# Swaps in a minibinder against an AcrR family regulator

The target is an AcrR family transcriptional regulator from Prauserella.

Target sequence: MGGHRQGIVTAAREIAVEQGMAALSVRAVAARAGVGASTLRYYFPTQRDLYDVVTDAVFDSRLGDLRIHDTRIPAVDRLVECLRQFVTPADGLEQWAATVAAVAGPDSTPDRRALWASAVRRAHERVTAWLEVLAAEGALRDGDPVRHARLLVLGIDGGSLWLLTSEASDLEQEIDEILRDLAATVLR

Starting binder: SEAEEILEKARKALLEVMKERDPEDEELLMFISEFLGFQKLVEQKMITERQVKKLRELLEILEASI

Here is the predicted structure of the unmutated complex.
Amino acid sequence: MGGHRQGIVTAAREIAVEQGMAALSVRAVAARAGVGASTLRYYFPTQRDLYDVVTDAVFDSRLGDLRIHDTRIPAVDRLVECLRQFVTPADGLEQWAATVAAVAGPDSTPDRRALWASAVRRAHERVTAWLEVLAAEGALRDGDPVRHARLLVLGIDGGSLWLLTSEASDLEQEIDEILRDLAATVLR
Amino acid sequence: SEAEEILEKARKALLEVMKERDPEDEELLMFISEFLGFQKLVEQKMITERQVKKLRELLEILEASI
């Protein structure tokens, strides 16, 4: 059971690198992994599940919990450093903008929108987990951490759009200020 | 185009690294993540000159990792 799952995941990543995410299909992945389609559907019932297994593992490896558990550091500082992983210097803003254009532009496809939705869901889950740590310390404002996390994810995307047109002389300082403002909306 | 040529070289190098490394290696997963991002940008013809430079840097790292 476990050997089949890992073999399927490896096959999916290979196909994605070789041919792009659009080439991920039950048939293609099953053939590469040397398993039947019914075996593959047992582990990954939908096309979206295949996209998630490629993007989830890759997404998680780029994000760390950093010092979220280190109570010697103020909660705001821990949260801001974790959130900063979603906001990169000017080069990362260009990549973010290109991704938005691909999803929102005239050549968008349901598959591209599904990849975006998967990335948003993963970001929301990760931020929720960070906020649950802070809630356990009594540092989180009243309310559902899931809803607080949604506000932060929405605010990061809005902040990224804001930063694309910023005339600030120190972009890193402006990023820090935005993230601290967002963190303040959910912390005590 | 130049971006497409660099991407193809990076693809080949990454596939070679993937054959040799633990599939759960954190550095490998980072390489895959970066490559898939550049692949999307090149596919959509949305890659900037700065991003082509970053893609070339990834290729150099991948080639050194074989």

All structures and binding effects here are predictions from modelled interfaces, not measurements.

## F35L and Q51E

How do F35L and Q51E affect the starting binder, our baseline? Predicted affinity falls. Binder Leu35, on helix 2, touches target Val17 as the larger phenylalanine did, while Glu51, on helix 3, loses glutamine's faint contact with target Gln95. These small differences do not clearly explain the loss.

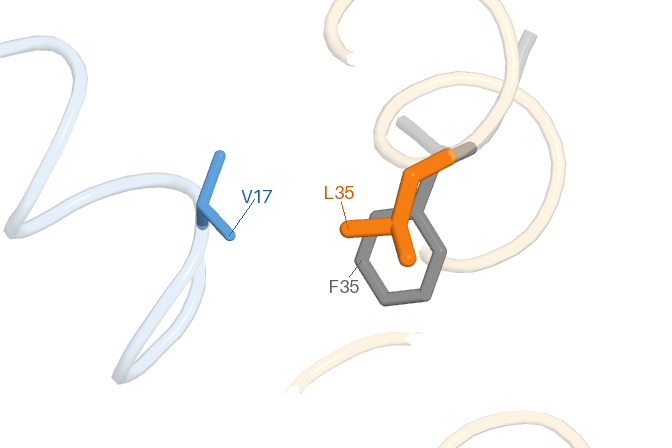
F35L beside target Val17, with the old side chain gray, the new one orange and target residues blue. Throughout, dashed lines are the polar contacts of just the one model drawn; some don't hold up in repeat predictions, and the text doesn't count them.

## L14F and I32V

What happens with L14F and I32V? The mutant is predicted to bind far worse, with no reliable placement. In the baseline, binder Leu14 (helix 1) rests against target Val17, and Ile32 (helix 2) against target Val58. Enlarging one and shortening the other may spoil the hydrophobic fit.

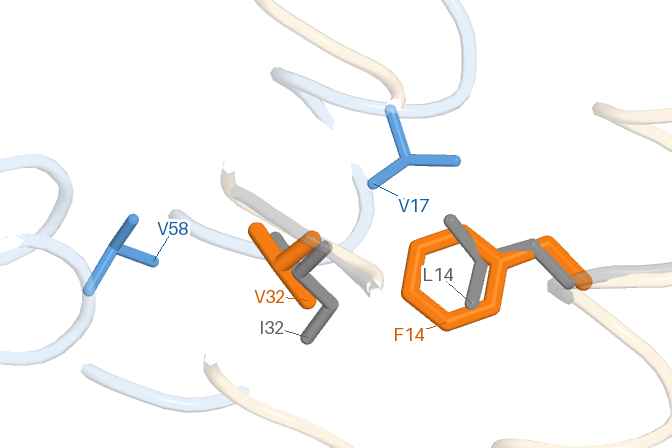
L14F and I32V overlaid on the baseline pose, with target Val17 and Val58.

## F35E and Q39H

How does helix 2 respond to F35E and Q39H? The modelled interface deteriorates sharply, leaving the pose uncertain. Binder Phe35 had covered target Val17, a poor partner for a charge. Histidine may also miss the hydrogen bond from binder Gln39 to the target's Ala16 backbone.

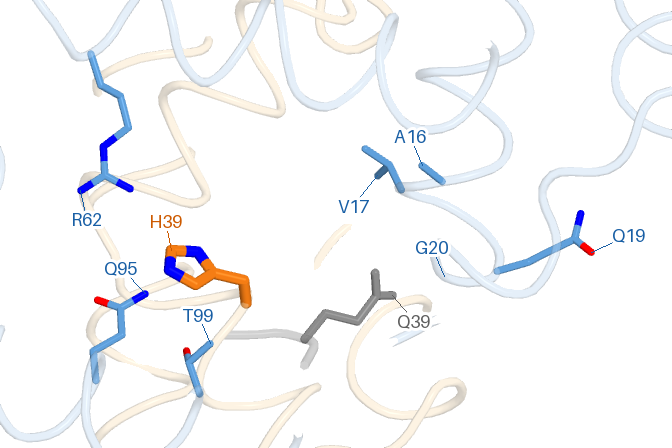
Q39H overlaid on the baseline pose, near target Ala16 and Val17.

## E24I and L29M

What do E24I and L29M bring? They bring a large predicted loss and no dependable pose. Isoleucine cannot keep the salt bridge from binder loop residue Glu24 to target Arg13, a plausible cause. Methionine's effect on helix 2, where Leu29 met target Ser61, cannot be separated out.

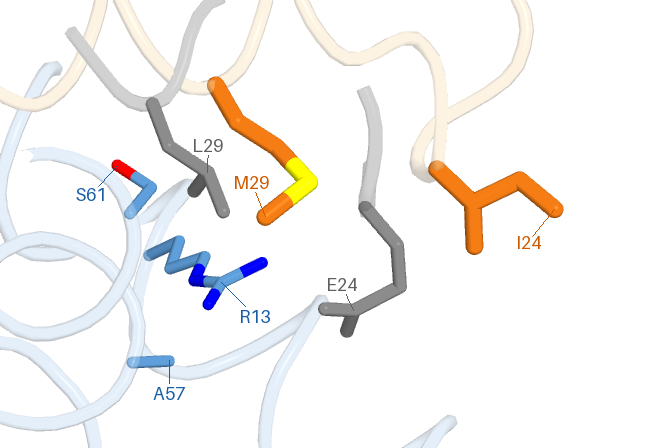
E24I and L29M with target Arg13, Ala57 and Ser61.

## L15Y and F35L

How does L15Y fare alongside F35L? Predicted affinity falls steeply, and the binder's position is unclear. Binder Leu15, on helix 1, lay against target Val17 and Glu18, and Phe35 also touched Val17. Leu35 kept a pose earlier, so the bulky tyrosine may be the disruptive swap.

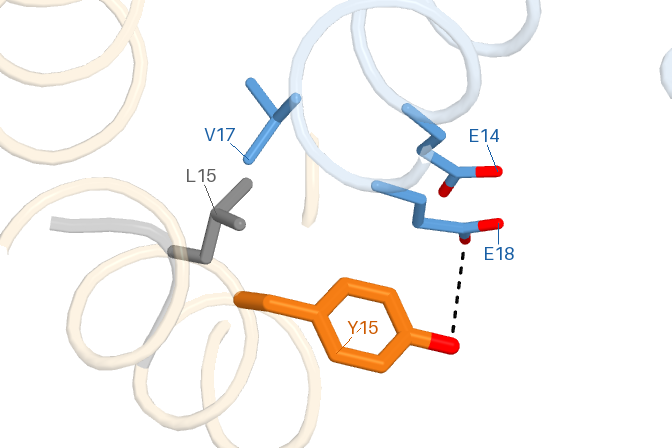
L15Y near target Glu14, Val17 and Glu18.

## R11M and S33D

What follows from R11M and S33D? The mutant ranks worse. On binder helix 1, Met11 still contacts target Val17 and Glu18 but loses arginine's hydrogen bond to the Val17 backbone, which binder Gln39 now bonds to. On helix 2, Asp33 keeps serine's contacts with target Val58 and Arg62 and adds a salt bridge to the latter. The new bonds apparently fail to compensate.

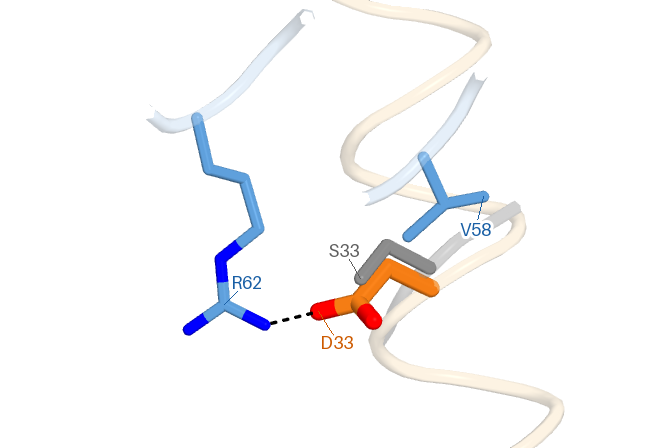
S33D beside target Val58 and Arg62.

## E16K and I32E

Do E16K and I32E change anything? Predicted affinity stays about level, and the baseline stands. Binder position 16, on helix 1, has no lasting target contact either way. The pose shifts, and binder Glu32 exchanges isoleucine's packing against target Val58 for a salt bridge to target Arg13, perhaps an even trade.

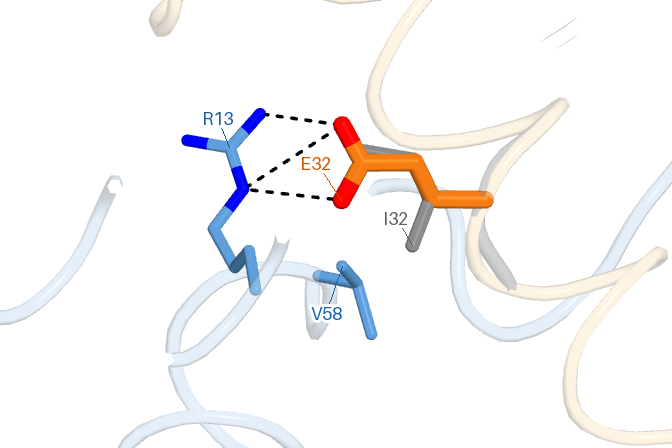
I32E with target Arg13 and Val58, the old binder overlaid on the new pose.

## R11L and M18P

What comes of R11L and M18P on helix 1? The mutant is predicted to bind much worse and cannot be placed reliably. Leucine cannot supply binder Arg11's hydrogen bond to target Val17. Proline may distort the helix where binder Met18 covered target Glu14 and Val17.

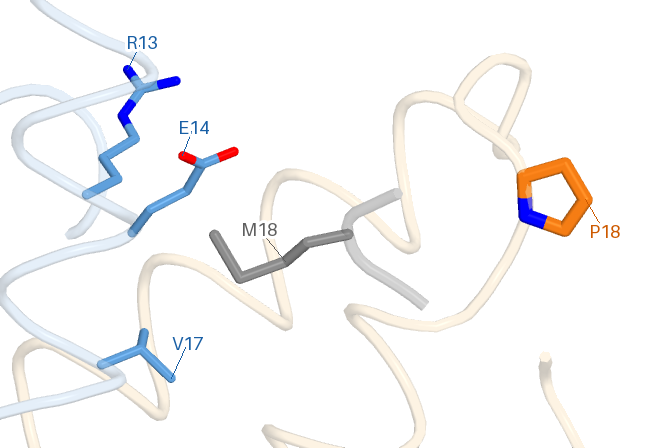
M18P overlaid on the baseline pose, with target Arg13, Glu14 and Val17.

## E24W and F35Y

How do E24W and F35Y compare with the baseline? They rank far worse, without a trustworthy pose. Tryptophan removes the charge that paired binder Glu24 with target Arg13, while Tyr35 adds a hydroxyl to the ring that met target Val17. Either could be responsible.

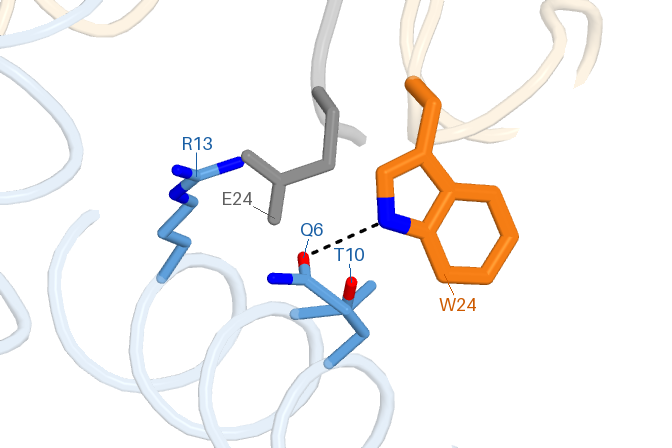
E24W near target Gln6, Thr10 and Arg13.

## F35L and Q39R

What if F35L comes with Q39R? The predicted loss is large and the binding mode unresolved. Binder Phe35 and Gln39 had engaged target Val17 and the Ala16 backbone, respectively. Arginine can donate hydrogen bonds but may be too long here.

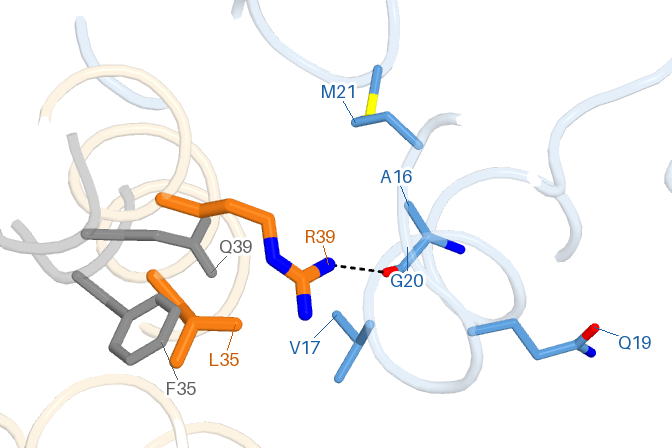
F35L and Q39R near target Ala16 and Val17.

## K40P and Q51S

Where do K40P and Q51S lead? The modelled interface improves, and this mutant becomes the baseline. Binder position 40, on helix 2, makes no consistent target contact before or after, and Ser51 loses glutamine's light touch on target Gln95. Binder Leu41 now rests against Gln95, so the benefit may be indirect, perhaps through proline reshaping the helix.

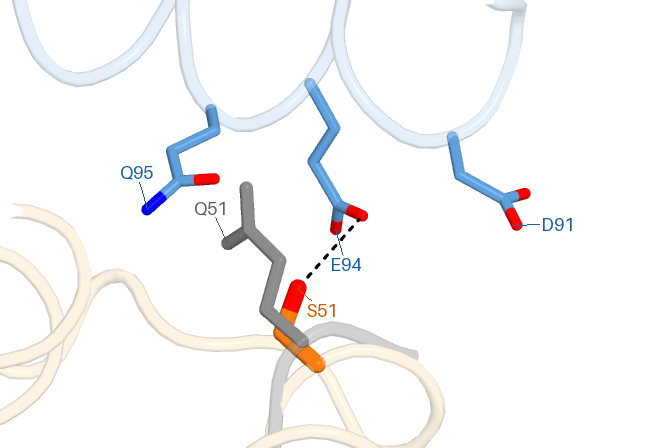
Q51S near target Asp91, Glu94 and Gln95.

## L29R and L36F

What do L29R and L36F do on helix 2? Predicted affinity rises sharply, and both swaps join the baseline. Binder Leu29 simply leaned on target Ser61. Arg29 bonds to Ser61 through its own backbone and, despite the nearby positive charge of target Arg13, reaches target Asp56 with packing, a salt bridge and a hydrogen bond to that residue's backbone.

Binder Phe36 keeps leucine's contacts with target Ala16 and Val17 and extends to Val54 and Val58, probably filling this hydrophobic patch better. Elsewhere, binder Leu15 gains target Glu14 and binder Pro23 gains target Gln6 and Val9, while binder Phe35 and Arg50 lose packing. Neither swap can take sole credit.

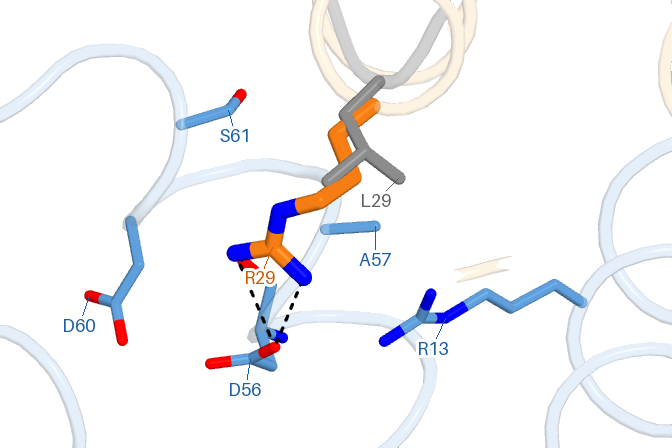
L29R with target Arg13, Asp56 and Ser61.

## F35L and E43R

How does this baseline take F35L and E43R? The modelled interface deteriorates greatly. Binder position 35 only grazes target Val17 with either residue. On helix 2, Arg43 loses glutamate's salt bridge to target Arg112, making charge reversal the likelier cause, though F35L may contribute.

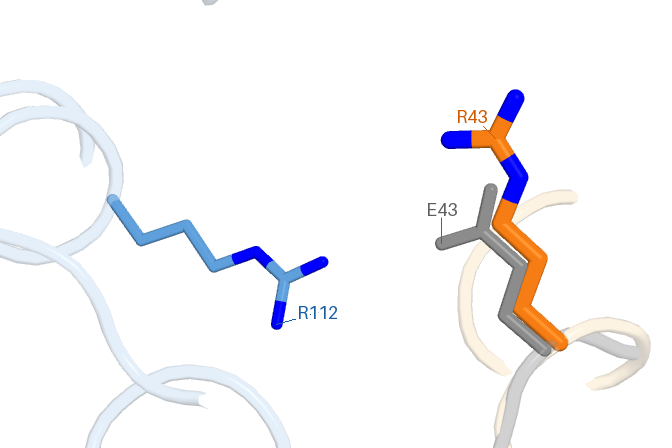
E43R near target Arg112.

## M30F and E34I

What is the effect of M30F and E34I on helix 2? The mutant ranks much worse. Before and after, binder positions 30 and 34 merely brush target Ser61 and Arg62, respectively. Binder Pro40 and Gln44 gain packing against target Leu115, but binder Pro23, Arg29 and Ile32 lose theirs against target Val9, Asp56 and Ala57. The hydrophobic swaps may alter how the helix sits.

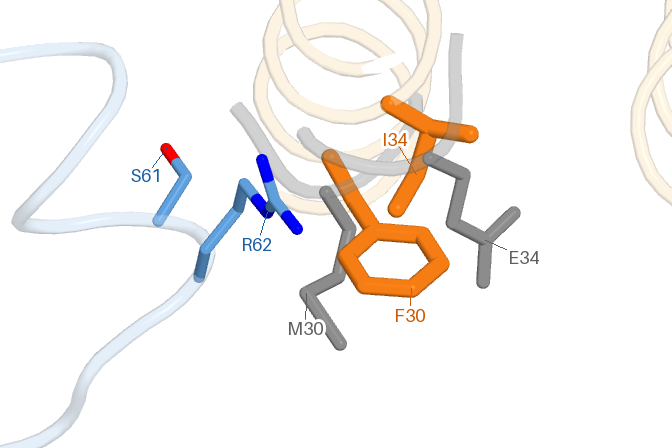
M30F and E34I beside target Ser61 and Arg62.

## R29L and S51Q

What happens when R29L and S51Q restore starting residues? The mutant is predicted to bind worse. Binder Leu29 touches target Ala57 and keeps the backbone bond to Ser61 but gives up arginine's contacts with target Asp56. Binder Gln51 hydrogen-bonds to target Glu94, which serine only skimmed, and binder Pro23 leaves target Val9. This fits a useful role for Arg29 without isolating it.

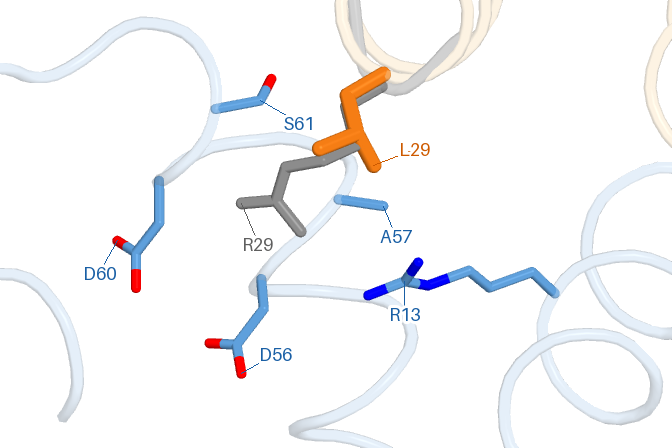
R29L with target Asp56, Ala57 and Ser61.

## D22E and F38P

How do D22E and F38P perform? Predicted affinity falls a long way, and no convincing pose emerges. The longer glutamate may disturb the hydrogen bond from binder loop residue Asp22 to target Gln6. Binder Phe38 hardly met target Gln95, but another proline could disrupt helix 2.

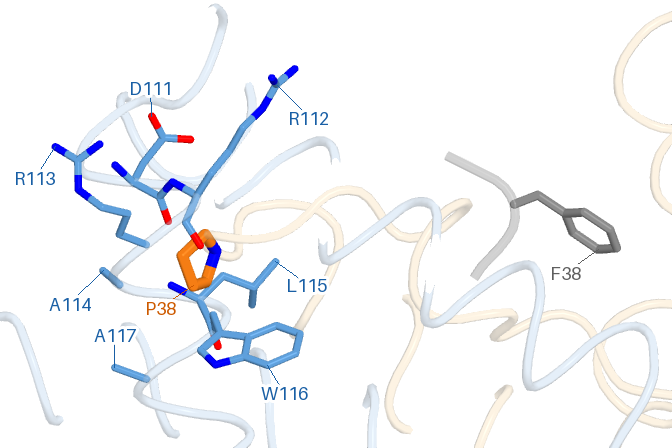
F38P overlaid on the baseline pose, with target residues Asp111 to Ala117.

## What the target wants

The best design carries L29R, L36F, K40P and Q51S and is predicted to bind far better than the start.

Its sequence: SEAEEILEKARKALLEVMKERDPEDEELRMFISEFFGFQPLVEQKMITERSVKKLRELLEILEASI

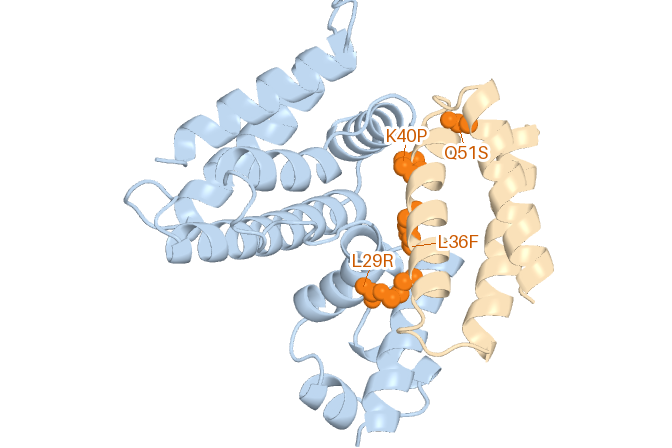
The final complex, target pale blue and binder pale orange, with side chains changed from the start as orange spheres.

The predictions favor a snug cover over target Val17 from binder Arg11, Leu14, Leu15 and Met18, with an aromatic residue at binder position 36 reaching target Val54 and Val58. Binder Pro40, Leu41, Gln44 and Met46 cover an alanine-rich patch around target Ala98.

Around this packing, they favor complementary charges: binder Arg29 for target Asp56, and binder Glu24 and Glu43 for target Arg13 and Arg112. Binder Arg50 and Lys54 also pair with target Asp91, though neither was varied.

Because swaps came in pairs, the cautions are inferences. The predictions argue against removing those charge partners, enlarging binder residues 14 or 15, replacing Phe35, placing hydrophobic swaps at 30 and 34 together, or putting proline at 18 or 38.